Scientist: The target is an ArnR1-like winged helix-turn-helix domain-containing protein from Nitrososphaeria.

Target sequence: MAKVQNPDDNEATIPKIEDKILEILFTLSNQQTPLTSDDELRAFLTESTGSSNFDIALENLIVGGFVSRIGNDEYKITMNGIDEHSKRNNEGMLF

Starting minibinder: KKKRRIIAKIFILLSIIIQKYREIQEIRRSKGEGGEEKEKKIRKIKKEINELLQFAIRLLAELFS

This is the structural model for those sequences.
Amino acid sequence: MAKVQNPDDNEATIPKIEDKILEILFTLSNQQTPLTSDDELRAFLTESTGSSNFDIALENLIVGGFVSRIGNDEYKITMNGIDEHSKRNNEGMLF
Amino acid sequence: KKKRRIIAKIFILLSIIIQKYREIQEIRRSKGEGGEEKEKKIRKIKKEINELLQFAIRLLAELFS
């Protein structure tokens, strides 16, 4: 018994966290409140509490141009990010 | 417009909390696990819901300040 039984705990993969971040920032953008902090994003995603996968997912989105870091610690979705969110939702995953 | 931003965040929080309650219901429906294993999973999700509720309470406090 390897005790690696944490499927609910460790279920949040980096791509899944990326999708959740995009969804939250897209929703905030639609409500004309596009900026949110790192702490607020983590709070929304609870499974990222104490996990580095959130840091990696957020950085991937920034490097990809889908999320902008504004000022100190504020984040918003970009136009490319809105397009990517729509693409991921419509197709799920292309090979 | 600060209050609208707070309300939007609270709305998003409520959606997440509802999804987590649905996860608890699905675990309770599951028949392949023992009662202790189910209870561990449910306890973890309840802890997450409590953290989300504390975040919502902070946002509500800001709304009234």

Colleague: All structures here are predicted, and every binding outcome is computed from those modelled interfaces rather than measured.

Scientist: What does I12L do in the binder's first helix?

Colleague: Predicted affinity rises. Leucine rests against target T27, L28 and F44, just as isoleucine does. With the partners unchanged, the likely gain is a better fit to this largely hydrophobic patch, perhaps helped by leucine's greater preference for helices. I12L enters the running best.

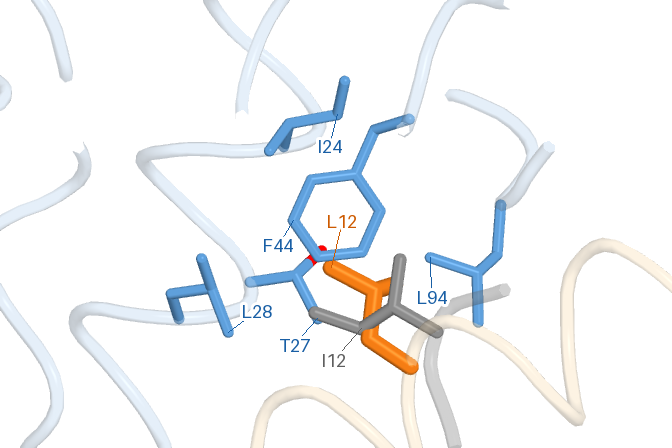
I12L beside target I24, T27, L28 and F44, with the old side chain gray, the new one orange and target residues blue. The close-ups each come from a single predicted structure, whose polar contacts are dashed; the text goes by what most predictions agree on, which may be fewer bonds.

Scientist: And L59F, in the second helix?

Colleague: It is predicted to be strongly deleterious. Binder L59 only grazes target E40, and the mutant has no reliable binding pose. The larger ring may crowd the edge of the interface, though that is a guess. Leucine stays.

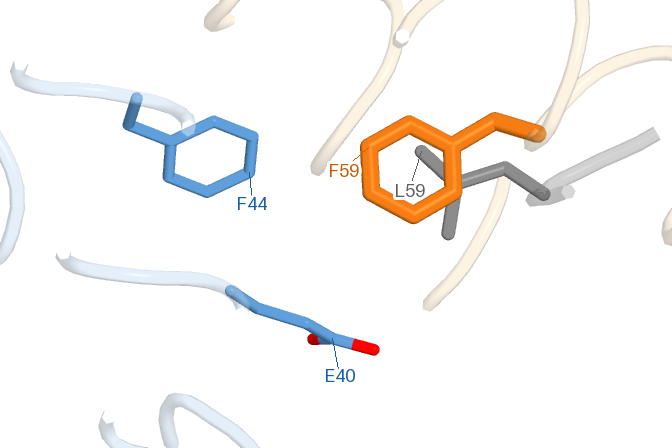
L59F with target E40 and F44.

Scientist: What about F55M?

Colleague: The modelled interaction gets much weaker. Binder F55 lies against E40, A43 and F44 on a target helix, whereas with methionine the binder cannot be placed with confidence. A flexible chain probably substitutes poorly for a broad, rigid ring, so F55 is kept.

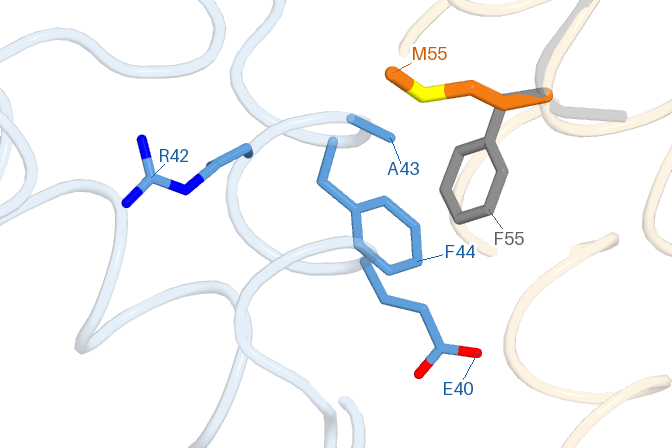
F55M laid onto the earlier design's pose, near target E40, R42, A43 and F44.

Scientist: How does A8K/I16M/E48Q/F55P fare?

Colleague: Predicted affinity falls sharply, and no dependable pose emerges. In the running best, binder A8 touches target Q31, I16 brushes target F44, and E48 meets target T46 near the like-charged E47. Proline is a natural suspect, since it removes the ring at 55 and disrupts helices, but the substitutions cannot be judged separately. None is kept.

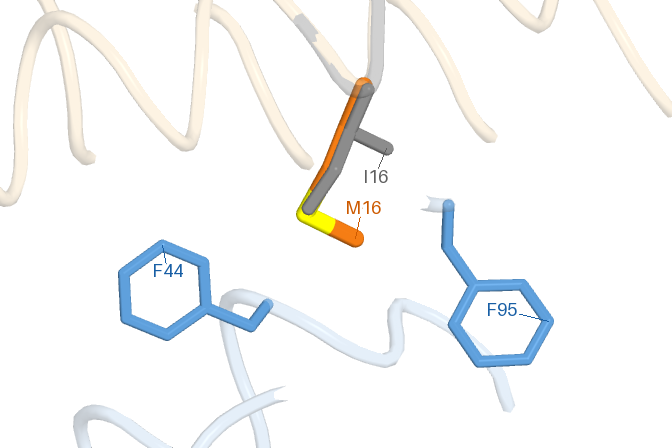
I16M laid onto the earlier design's pose, with target F44 and F95.

Scientist: What happens with K9L/S15E/E23L/E51K?

Colleague: This mutant is predicted to be highly deleterious, and its placement is uncertain. Binder K9 normally leans on target F44 and E40 and forms a salt bridge with the latter, which leucine cannot do. Binder S15 and E23 have no lasting target contact, and E51 just reaches target T46. Losing the bridge is a plausible cause, though untested alone. The set is dropped.

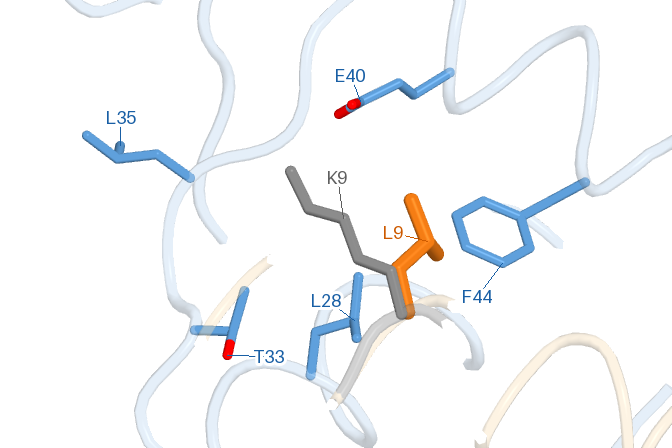
K9L laid onto the earlier design's pose, among target L28, T33, L35, E40 and F44.

Scientist: What about K41R?

Colleague: The modelled interaction gets stronger. Neither lysine nor arginine at this second-helix position touches the target consistently, so the contacts don't explain why. K41R joins I12L in the running best.

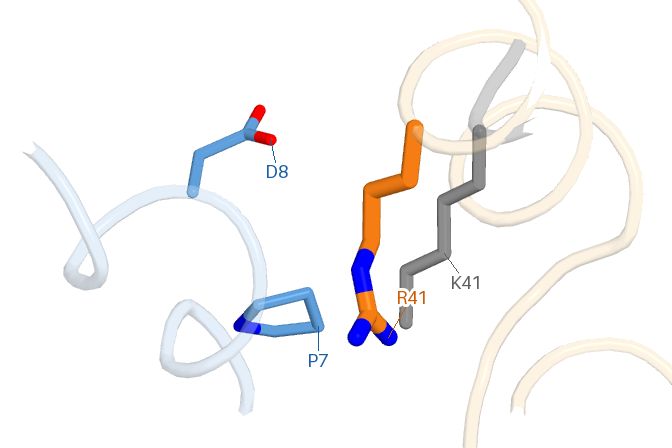
K41R with target P7 and D8.

Scientist: And E62K, near the binder's C-terminus?

Colleague: Predicted affinity drops steeply. Binder E62 has no stable target contact, yet the mutant lacks a convincing pose. Reversing the charge might disturb the binder's own helix, but the contacts offer no explanation. Glutamate remains.

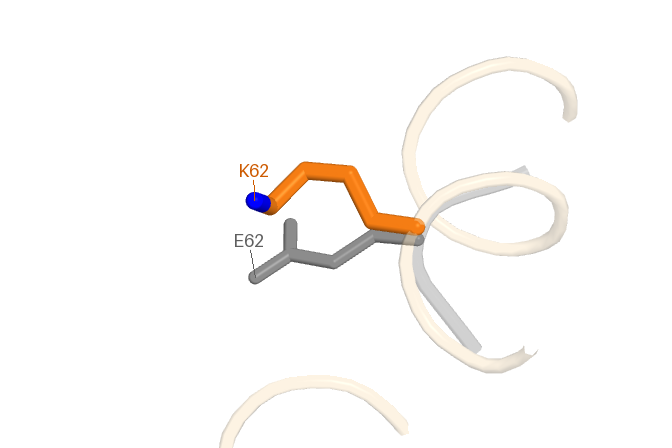
E62K laid onto the earlier design's pose, with no target residue close enough to draw.

Scientist: What comes of R5Q/L13A?

Colleague: The pair is predicted to be strongly beneficial. Binder Q5 keeps arginine's contact with T33 in a target loop, and A13 still touches target F44. The changes appear elsewhere: binder K9 now reaches target T33 and hydrogen-bonds to the backbone of target L35, while binder L12 loses target T27. Smaller side chains a turn to either side of K9 may let it settle against the loop, though neither substitution can take sole credit. Both are carried forward.

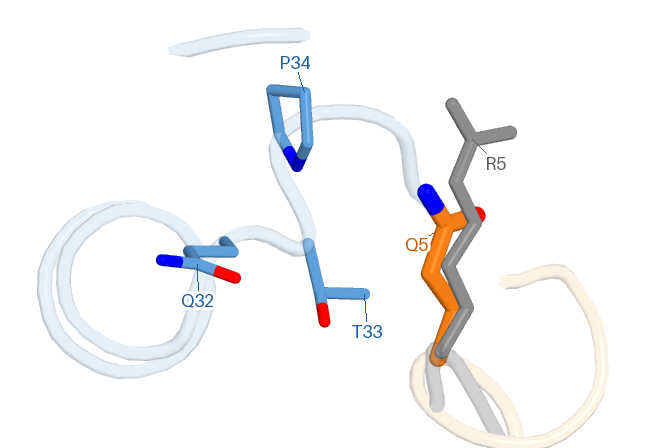
R5Q beside target Q32, T33 and P34.

Scientist: How about E51N?

Colleague: It is predicted to be neutral. Binder E51 only skims target T46, and the shorter asparagine makes no consistent contact, so there seems little to lose. The running best is unchanged.

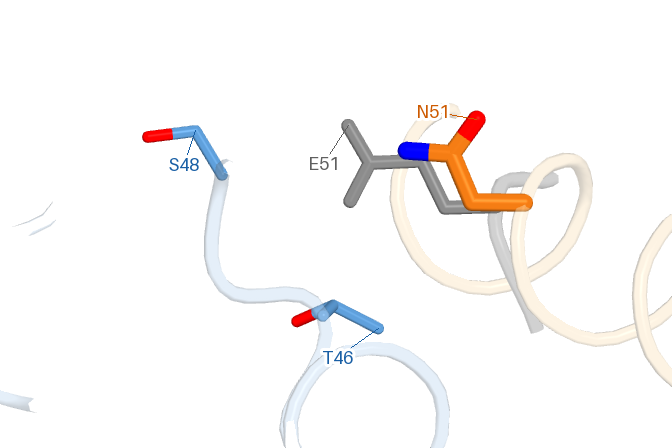
E51N with target T46 and S48.

Scientist: What does F11R/G34S/K40R/E51Q do?

Colleague: Predicted affinity rises. Binder R40 lies against target D8 and forms a salt bridge with it, where lysine has no steady partner. Q51 turns a glancing contact with target T46 into proper packing. R11 brushes target Q31, which phenylalanine does not, and binder A8 gains contact with Q31 too. Position 34, in the binder's loop, stays clear of the target. The bridge and the T46 packing are plausible contributors, but their shares are unknown. All of these substitutions enter the running best.

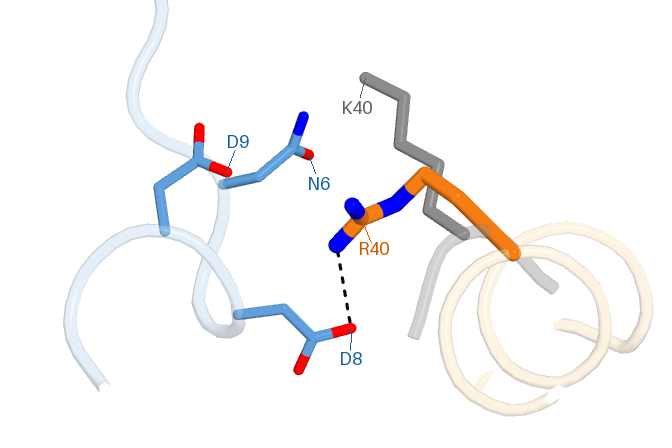
K40R near target N6, D8 and D9.

Scientist: And R40G/E48L?

Colleague: The modelled interaction becomes far weaker. Glycine gives up the packing and salt bridge with target D8. Binder L48 still touches target T46, but the pose shifts, binder Q51 and L52 both lose T46, and binder K20 comes close to the like-charged target K20. A lost anchor and a helix loosened by glycine could explain this, although E48L may contribute. Neither is kept.

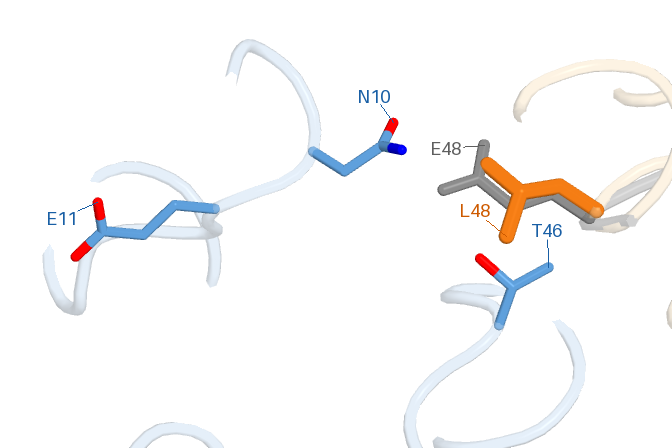
E48L with target N10, E11 and T46.

Scientist: What about L14I?

Colleague: Predicted affinity is essentially unchanged. Neither side chain at this first-helix position engages the target, and the swap preserves size and hydrophobicity. L14 stays.

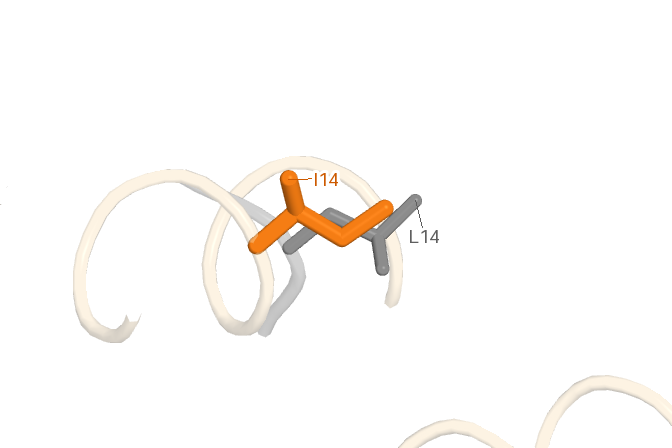
L14I, with no target residue close enough to draw.

Scientist: How does F55L fare?

Colleague: Predicted affinity falls a long way. Leucine keeps phenylalanine's partners, target E40, A43 and F44, but binder Q51 loses target T46, and binder E62 approaches the like-charged target E40. Taken with F55M, this suggests that hydrophobicity is not enough here and that the ring's size and shape help seat the second helix. F55 is retained.

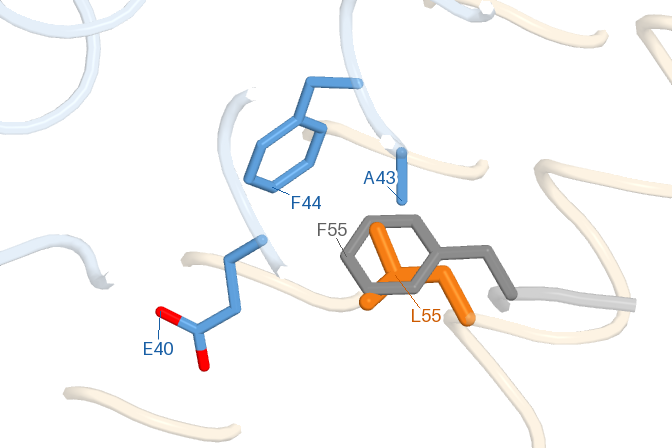
F55L against target E40, A43 and F44.

Scientist: What happens with A13M?

Colleague: It is predicted to be strongly deleterious. Alanine touches target F44 only lightly in the running best, and methionine packs against it more fully, but binder K9 loses its hydrogen bond to the target L35 backbone. That bond is also absent with the original leucine at 13, so bulk here probably holds K9 away from the loop. Alanine stays.

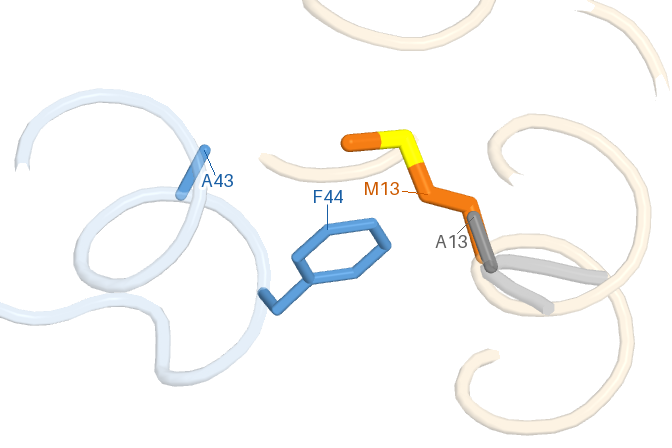
A13M beside target A43 and F44.

Scientist: And K9M/K44Y/E48Y/Q51H?

Colleague: The modelled interaction weakens greatly, with no trustworthy pose. In the running best, binder K9 lies among target L28, T33, E40 and F44, bonding to the L35 backbone and pairing with E40. Methionine can mimic its hydrocarbon stem but lacks the charged tip. Binder E48 and Q51 both rest on target T46, where rings may fit badly, while binder K44 has no regular partner. The blame cannot be divided, and the set is dropped.

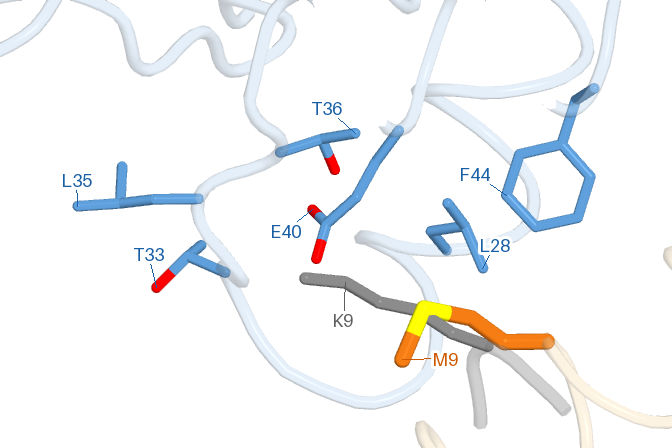
K9M among target L28, T33, L35, T36, E40 and F44.

Scientist: What about K9G/K44I?

Colleague: Predicted affinity plunges, and the binder has no well-defined placement. Glycine removes the whole K9 side chain, with its packing, hydrogen bond and salt bridge. Since binder K44 makes no steady target contact, K9G is the likelier cause, though K44I is not cleared. Both lysines remain.

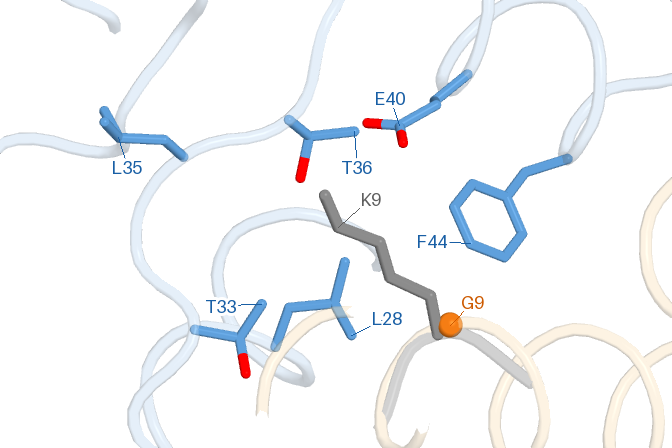
K9G laid onto the earlier design's pose, with target L28, T33, L35, T36, E40 and F44.

Scientist: How does Q5T/L12T/R41Y/K44N turn out?

Colleague: It is predicted to be markedly deleterious. Binder T5 still meets target T33. T12 keeps target L28 and F44 and adds a hydrogen bond to target Q31, but loses the contact leucine now has with target I24, which binder I16 picks up. Y41 gains a hydrogen bond to target N6, and position 44 stays out of contact. Meanwhile, binder K9 loses target L28 and its bond to the L35 backbone. The new polar contacts apparently fail to repay the disturbance around positions 9 and 12, though no single substitution can be blamed. None is kept.

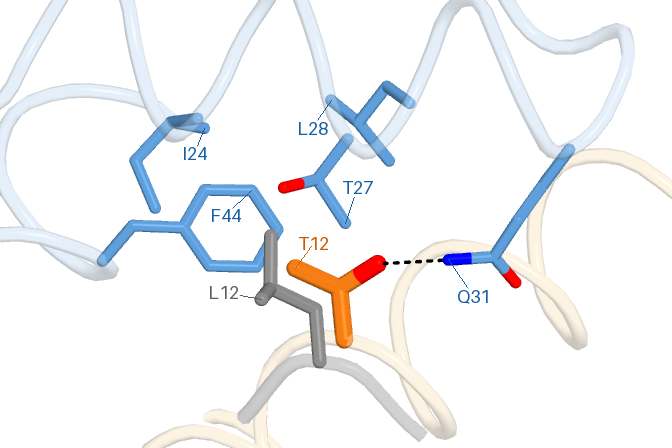
L12T among target I24, T27, L28, Q31 and F44.

Scientist: Which design is best overall?

Colleague: It carries R5Q/F11R/I12L/L13A/G34S/K40R/K41R/E51Q, and its predicted affinity is far above the starting design's, with a confidently modelled interface.

Final sequence: KKKRQIIAKIRLALSIIIQKYREIQEIRRSKGESGEEKERRIRKIKKEINQLLQFAIRLLAELFS

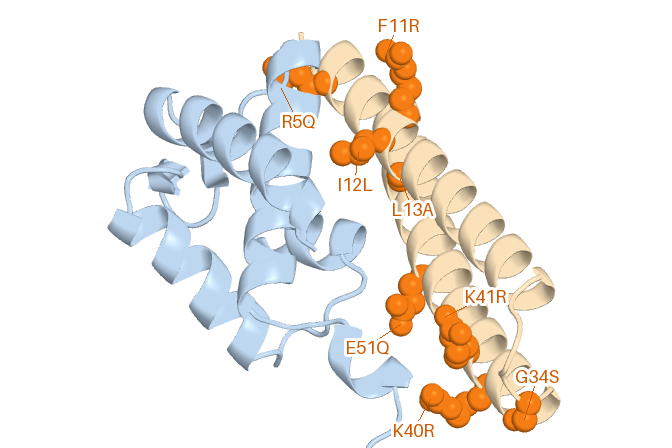
The whole final complex, with the target pale blue, the binder pale orange and side chains that differ from the start shown as orange spheres.

Scientist: So what does this target want from a binder?

Colleague: The predictions favor a binder that surrounds target F44, using K9, L12 and I16 from the first helix and L52 and F55 from the second. Position 12 suits leucine, which also reaches target I24 and L28, and position 55 prefers the aromatic ring to methionine or leucine. Lysine appears well matched to position 9, with a stem that packs and a tip that meets target E40 and the L35 backbone, although it is never replaced alone. A small residue at 13 seems to make room for that arrangement.

Around this center, the favored design has binder Q5 on target T33, A8 on target Q31, and E48 and Q51 on target T46. Binder R40 pairs with target D8, and arginine is preferred at 41 for reasons the contacts don't show. The predictions argue against bulk at 13, phenylalanine at 59 and lysine at 62, and, less directly, against losing the positive charges at 9 and 40 or putting glycine or proline into the contacting helices. They also favor judging a new contact by what it displaces, since extra packing or hydrogen bonds can come with lower predicted affinity when K9 loses its hold on the target loop.